# Nanobody substitutions against a bacterial DUF3168 domain-containing protein

The target is a bacterial DUF3168 domain-containing protein, with the sequence: MLNELRDSITSDLTTAGIKALGYIGEVITPPCALVVPSEPYLKRPDATERIPFRKVKANVDVLLLVPREGGEKAAAALIDDLIEDAYRALNQNHDIKAASRPGVVTVSGSKYVGSVLSIEALAEEP

The starting nanobody, numbered sequentially rather than by an antibody scheme, is: EVQLVESGGGVVQPGGSLRLSCVASRIDISNKLMAWYRQTPGNQRDWLATIASFNIQIYADSVKGRFTVSRDNAKNTVYLQMNSLRPEDTALYYCRDEDDDYWGQGTLVTVSS

All the structures and effects described here are predictions from a model, and none has been checked by experiment.

1. What happens when p.Ser53Pro puts a proline in the binder's CDR2? Result: The modelled interaction gets much weaker, and the binder has no reliable placement. Ser53 lies against target Ser38 and hydrogen-bonds to the Pro37 backbone and to Asp61, reaching the latter through both side chain and backbone. Proline has neither a hydroxyl nor a backbone NH, so it probably cannot sustain this network.

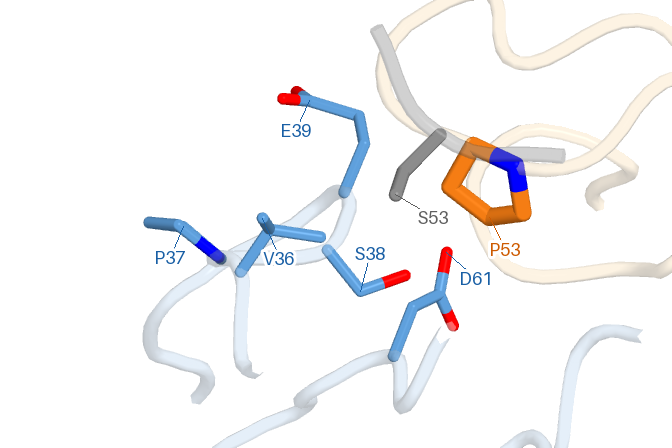
Close-up of p.Ser53Pro near target Pro37, Ser38 and Asp61, with the old side chain gray, the new one orange and target residues blue. These views use one predicted model apiece and draw its polar contacts as dashes; the text counts only contacts that most of the models share.

2. How does the binder respond to p.Asn31Met in CDR1 together with p.Phe54Glu in CDR2? Result: Predicted binding is about the same, so neither is kept. Met31 gives up the asparagine's backbone bond to target Glu39 but reaches Leu42, Lys43 and Lys57, while binder Asp28 gains a salt bridge to Lys43. Glu54 loses the phenylalanine's contacts with target Val36 and Pro37. Gains and losses may cancel.

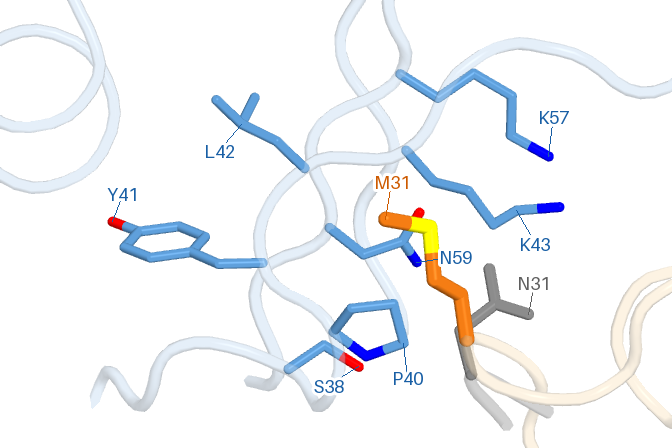
Close-up of p.Asn31Met with target Pro40, Leu42, Lys43, Lys57 and Asn59.

3. What do the longer polar side chains of p.Ser30Arg and p.Ser53Gln do? Result: The variant is predicted to bind much worse, with no dependable docking arrangement. Binder Ser30 originally touches target Glu39, which arginine could in principle attract. Glutamine can form hydrogen bonds, but may be too long to replace those of Ser53. Either substitution could be responsible.

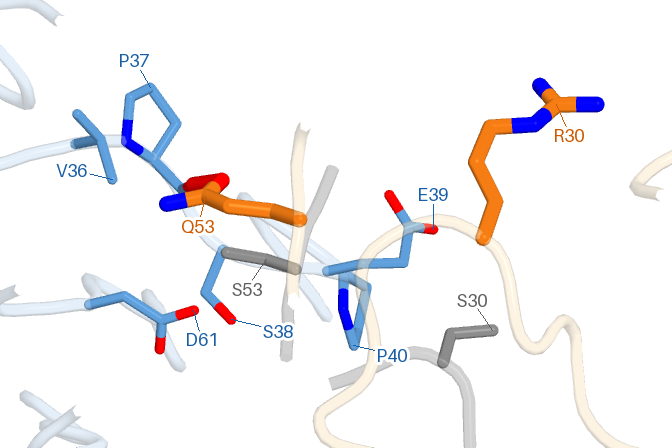
Close-up of p.Ser53Gln and p.Ser30Arg with target Pro37, Ser38, Glu39 and Asp61.

4. How does the hydrophobic pair p.Ser30Trp and p.Phe54Leu fare? Result: The modelled interaction gets weaker. Trp30 rests on target Pro40 instead of Glu39, and Leu54 keeps Val36 but loses Pro37. Binder Ser53 also loses its bond to the Pro37 backbone, and Leu33 leaves target Ala99. These losses may outweigh a new salt bridge from binder Asp28 to target Lys43.

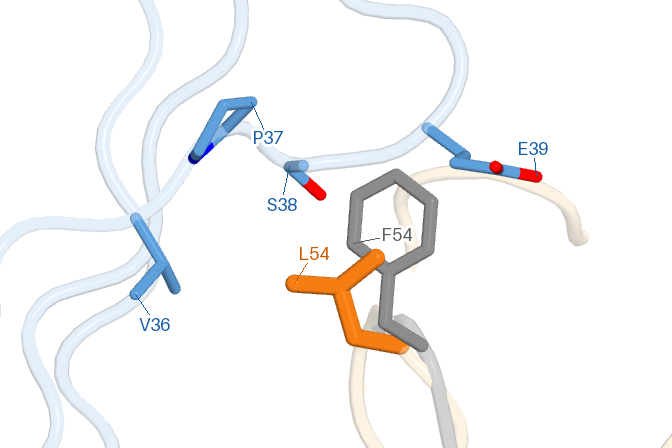
Close-up of p.Phe54Leu with target Val36 and Pro37.

5. What follows from p.Asp99His, which removes a negative charge from CDR3? Result: Predicted binding is much better, and this becomes the best design so far. Binder Asp99 forms a salt bridge with target Lys97 and a hydrogen bond with Ser118. His99 gives up the salt bridge, but still touches Lys97, keeps the Ser118 bond and adds contact with Ala98. A largely neutral ring may suit this partly nonpolar spot better than a carboxylate, which is costly to remove from water.

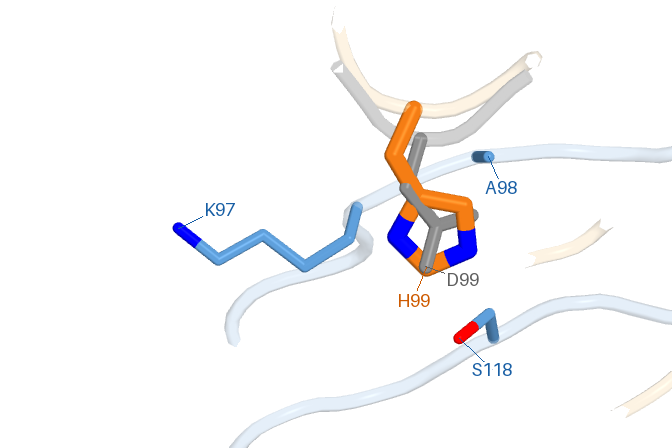
Close-up of p.Asp99His with target Lys97, Ala98 and Ser118.

6. With His99 carried forward, what is the effect of p.Ile58Arg in CDR2? Result: The modelled interaction becomes much weaker, and the model cannot settle on a complex. Binder Ile58 lies against target Gly103, Ser115 and Val116. This uncharged stretch of strand surface probably offers neither the room nor a charge partner for a long, positive side chain.

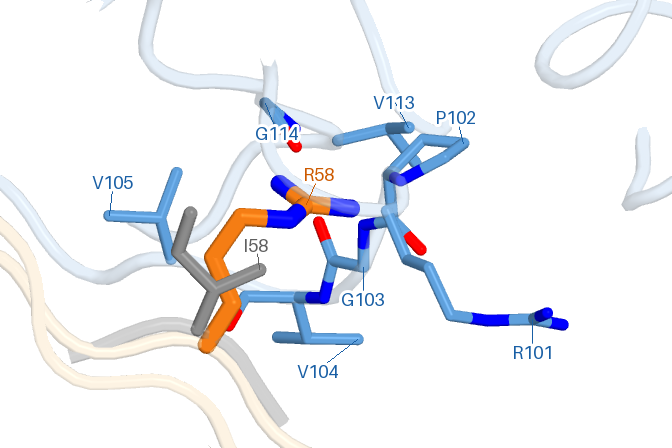
Close-up of p.Ile58Arg, overlaid on the earlier design's pose, with target Gly103, Val104, Val105 and Gly114.

7. What comes of combining p.Ser30Thr with p.His99Gly? Result: This design is predicted to bind much worse. Thr30 makes firmer contact with target Glu39 and Pro40 than the serine does. Gly99, however, only grazes target Lys97 and Ala98 and loses the hydrogen bond to Ser118. Removing the histidine is the likelier cause, although this step does not separate the two substitutions.

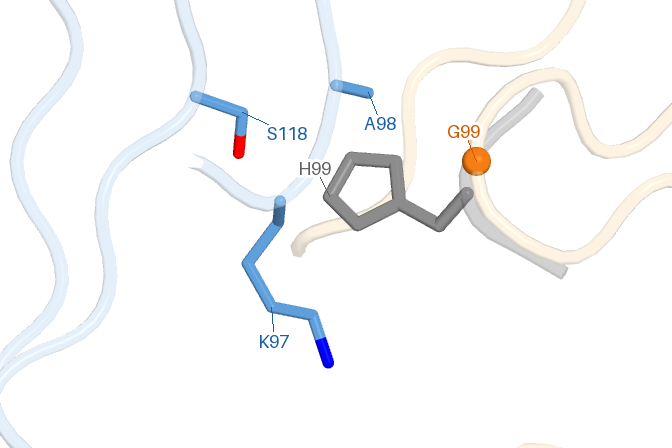
Close-up of p.His99Gly with target Lys97, Ala98 and Ser118.

8. What does a positive charge in CDR1, from p.Leu33Arg, do to the complex? Result: Predicted binding gets much worse, and the binder's position becomes uncertain. Leu33 nestles among target Ala98, Ala99, Ser100, Val116 and Ser118. Such small, uncharged residues suit a compact hydrocarbon side chain, whereas arginine would probably bury its charge without compensation.

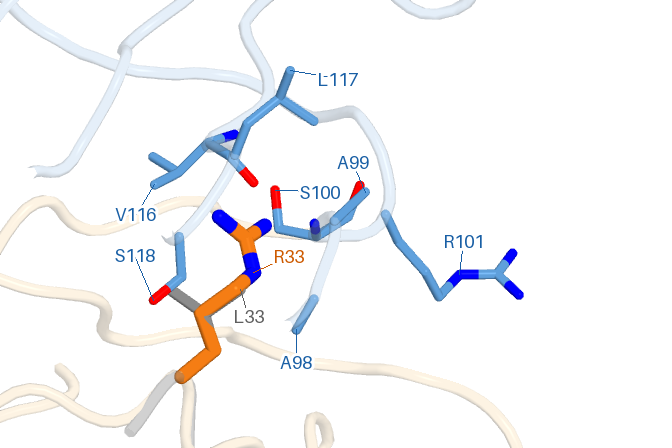
Close-up of p.Leu33Arg, overlaid on the earlier design's pose, with target Ala98, Ala99, Ser100, Val116 and Ser118.

9. And if p.Leu33Thr is paired with p.Ile58Arg? Result: The modelled interaction is much weaker, without a trustworthy pose. Binder Leu33 and Ile58 both touch target Val116, and both are replaced by more polar residues. Since Arg58 alone has a similar effect in step 6, this variant says little about threonine itself.

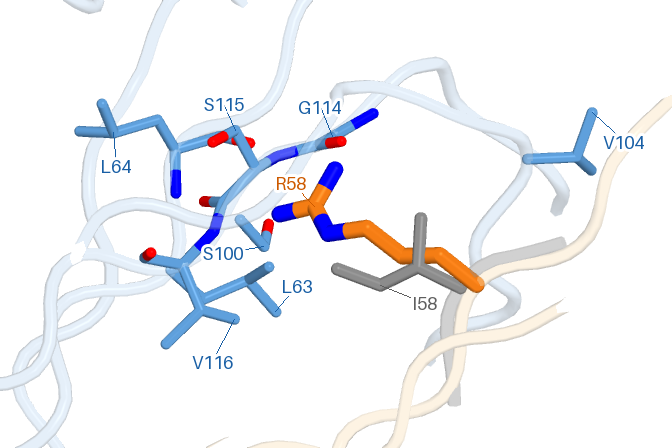
Close-up of p.Ile58Arg, overlaid on the earlier design's pose, with target Leu63, Ser115 and Val116.

10. How does p.Asn31Trp, a large aromatic residue in CDR1, affect binding? Result: The design is predicted to bind better and becomes the best design so far. Asn31 hydrogen-bonds to target Asn59 and the Glu39 backbone. Trp31 instead bonds to the Pro40 backbone and spreads across Pro40, Leu42, Lys43, Lys57, Ala58, Asn59 and Glu120. Binder Ser30 gains a hydrogen bond to target Lys43, and binder Asn73 to the Glu39 backbone. The broad ring probably helps by covering nonpolar surface, including the hydrocarbon stems of the lysines.

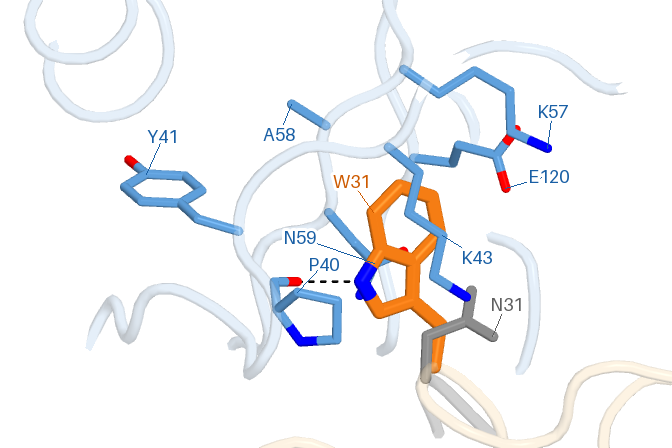
Close-up of p.Asn31Trp with target Pro40, Lys43, Lys57, Asn59 and Glu120.

11. Building on Trp31 and His99, what do p.Lys32His and p.Phe54Gly bring? Result: The modelled interaction gets stronger, and both join the best design so far. Neither lysine nor histidine at binder position 32 touches the target consistently. Gly54 gives up the phenylalanine's contacts with target Val36 and Asp61 and just brushes Glu39, while binder Ser53 gains contact with Ser38. The contacts do not clearly explain the gain. Less positive charge near target Lys97 or a more flexible CDR2 could contribute, but neither substitution is tried alone.

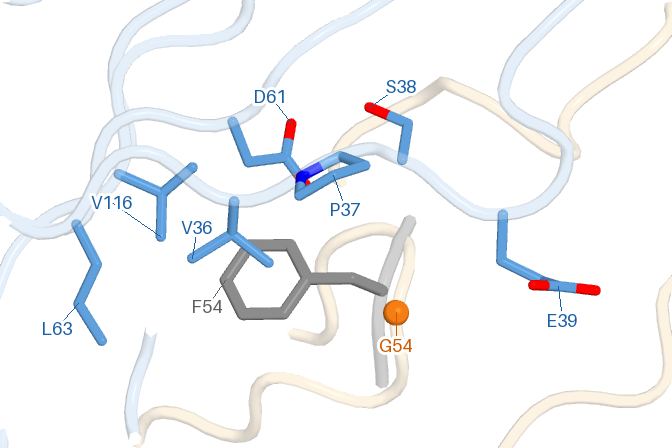
Close-up of p.Phe54Gly with target Val36, Ser38, Glu39 and Asp61.

12. What does moving a side-chain branch with p.Ile56Leu do in CDR2? Result: Predicted binding hardly changes, and Ile56 stays. The isoleucine touches target Val36, Leu63 and Val116. Leucine keeps Leu63 and Val116, while binder Ser53 loses its backbone bond to target Asp61. This hydrophobic patch appears to accept either shape.

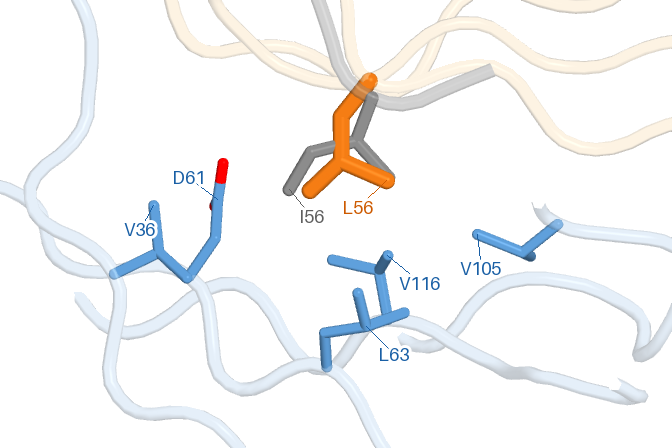
Close-up of p.Ile56Leu with target Val36, Leu63 and Val116.

13. What about an aromatic ring nearby, through p.Ile58Tyr? Result: The variant is predicted to bind much worse, and no convincing complex emerges. Binder Ile58 now sits against target Gly103, Val105 and Val116. Tyrosine is uncharged yet fares like arginine, which suggests that size and shape matter here, and that both replacements are too bulky.

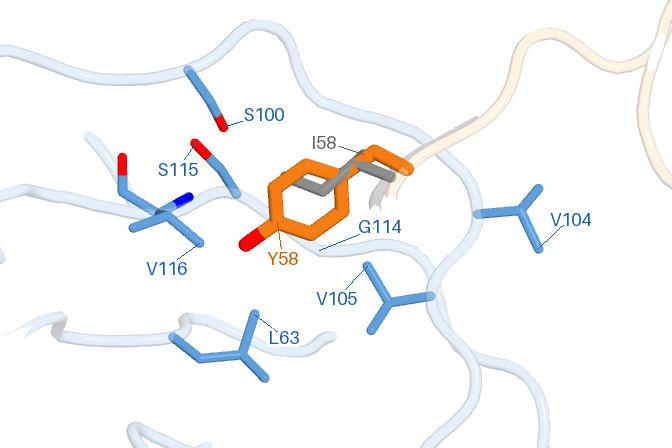
Close-up of p.Ile58Tyr, overlaid on the earlier design's pose, with target Val105, Ser115 and Val116.

14. How does the interface respond to p.Ser53Trp? Result: The modelled interaction weakens greatly, leaving the binder without a well-defined position. At this stage Ser53 hydrogen-bonds to target Ser38, Asp61 and the Glu39 backbone. Tryptophan removes the hydroxyl and probably crowds these partners. Together with the proline and glutamine variants, this points to a site that needs a small hydrogen-bonding residue.

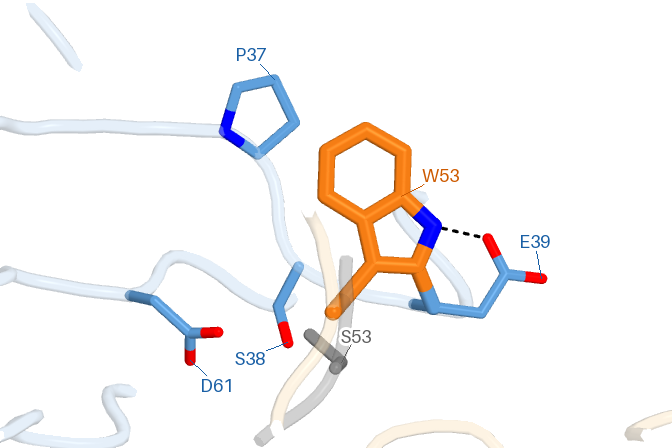
Close-up of p.Ser53Trp with target Ser38, Glu39 and Asp61.

15. What changes when p.Gly54Asn places an amide in CDR2? Result: The design is predicted to bind about as well as before, and Gly54 is retained. Where glycine only skims target Glu39, Asn54 touches Val36 and hydrogen-bonds to Asp61. Binder Ser53, though, loses some contact with target Ser38. The new bond may simply offset that loss, or replace a bond to water.

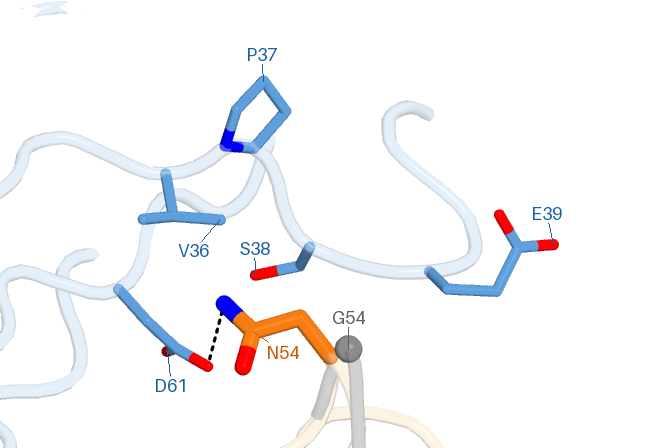
Close-up of p.Gly54Asn with target Val36, Ser38 and Asp61.

16. How does p.Leu33Phe, exchanging one hydrophobic residue for another, turn out? Result: Predicted binding is much worse. Phe33 keeps the leucine's contacts with target Ala98, Ala99, Ser100 and Val116, and adds Ser118. Elsewhere, binder Ile58 leaves target Val116, and binder Ser53 loses some contact with Ser38 and its backbone bond to Asp61. The larger ring may wedge CDR2 away from the target.

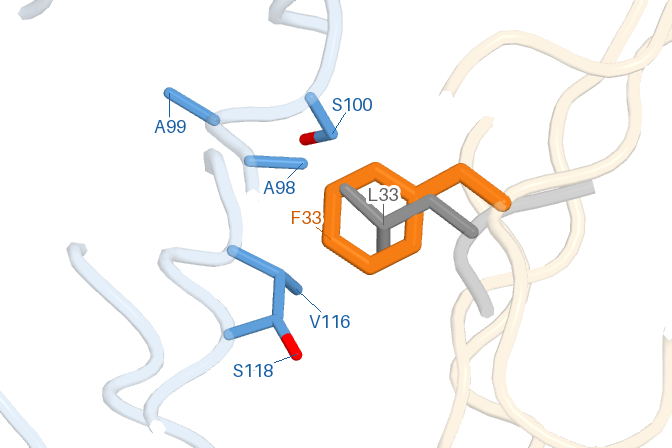
Close-up of p.Leu33Phe with target Ala98, Ala99, Ser100, Val116 and Ser118.

17. What is the effect of removing a methyl group from CDR2 with p.Ala52Gly? Result: The modelled interaction stays about level, so Ala52 remains. The alanine touches target Val116, whereas glycine makes only faint contact with Asp61. Binder Ser53 gains hydrogen bonds to target Asn59 and the Glu39 backbone, and Gly54 gains one to target Asp61. These polar gains may balance the lost packing.

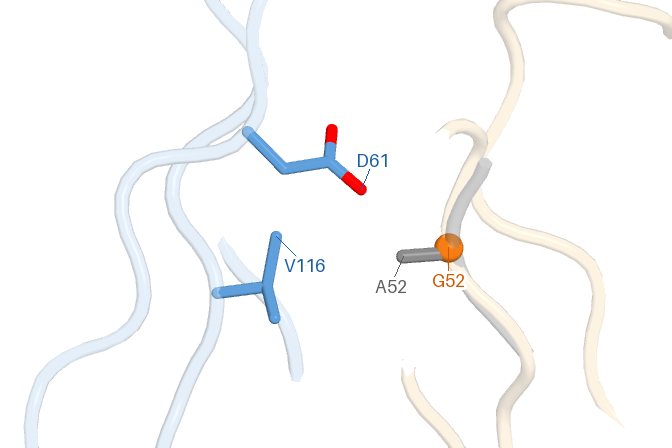
Close-up of p.Ala52Gly with target Asp61 and Val116.

18. What does the shorter hydrocarbon side chain of p.Leu33Val do? Result: The binder is predicted to bind much worse and cannot be placed reliably. Valine branches closer to the backbone and probably falls short of target Ala98, Ala99, Ser100 and Val116, which leucine reaches. As with phenylalanine, being hydrophobic does not seem to be enough.

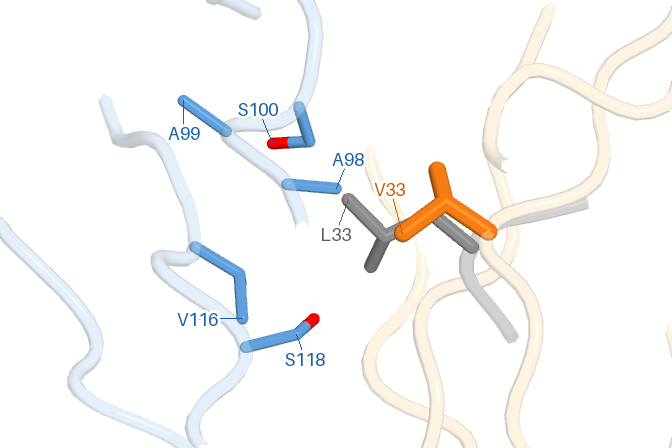
Close-up of p.Leu33Val with target Ala98, Ala99, Ser100 and Val116.

19. How does p.Leu33Asn, similar in shape but polar, compare? Result: The modelled interaction gets much weaker. Of the leucine's partners, Asn33 keeps only target Ser100. Binder Trp31 loses its hold on target Pro40 and picks up Lys97, Ser30 loses its bond to target Lys43, and Ser53 gains one to target Ser118. The binder appears to slide, suggesting that leucine's nonpolar fit keeps the loops in register.

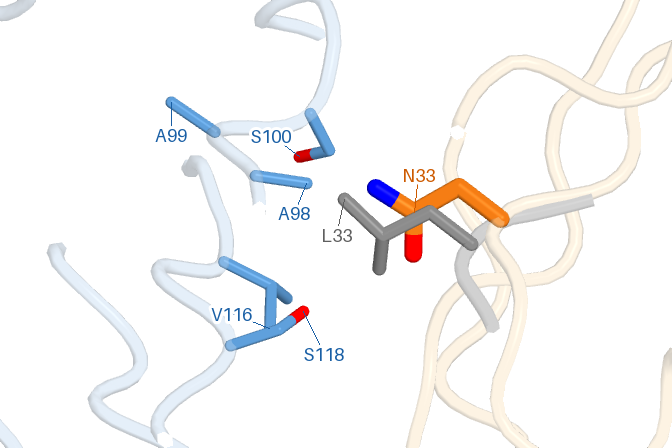
Close-up of p.Leu33Asn with target Ala98, Ala99, Ser100 and Val116.

The best design overall comes from step 11 and carries p.Asn31Trp, p.Lys32His, p.Phe54Gly and p.Asp99His. Its interface is modelled with confidence, and it is predicted to bind much better than the starting nanobody. Its sequence is: EVQLVESGGGVVQPGGSLRLSCVASRIDISWHLMAWYRQTPGNQRDWLATIASGNIQIYADSVKGRFTVSRDNAKNTVYLQMNSLRPEDTALYYCRDEHDDYWGQGTLVTVSS

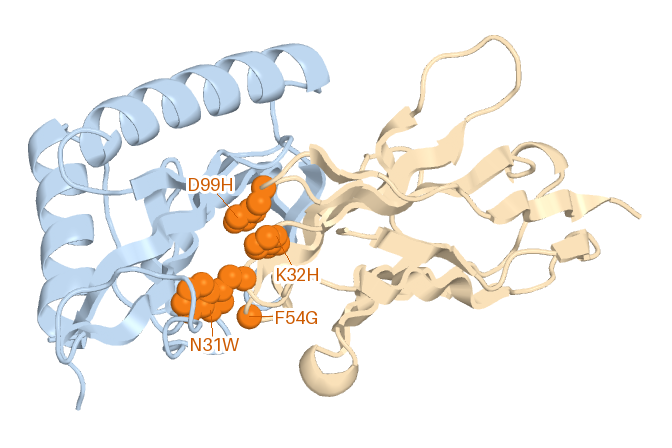
The whole final complex, with the target pale blue, the binder pale orange and side chains that differ from the start shown as orange spheres.

What does this target want from a binder? The predictions favor closely fitted aliphatic side chains around target Val116: leucine at binder position 33, isoleucine at 58, and isoleucine or leucine at 56. They favor serine at binder position 53, bonding to target Ser38, Glu39 and Asp61. Tryptophan at binder position 31 suits the surface around target Pro40, Lys43 and Lys57, and histidine at 99 is preferred to aspartate beside target Lys97, Ala98 and Ser118. The framework residue Trp47 and CDR2's Tyr59, never varied, complete the binder's contact along target Arg101 to Val104.

Binder positions 52 and 54 are more forgiving, accepting alanine or glycine and glycine or asparagine respectively, while His32 is supported only in combination with Gly54. The predictions argue against changing the size or polarity of binder Leu33, adding bulk or charge at 58, and putting proline or a large side chain at 53. An extra hydrogen bond or salt bridge does not by itself promise better predicted binding, especially if these well-fitted residues are disturbed.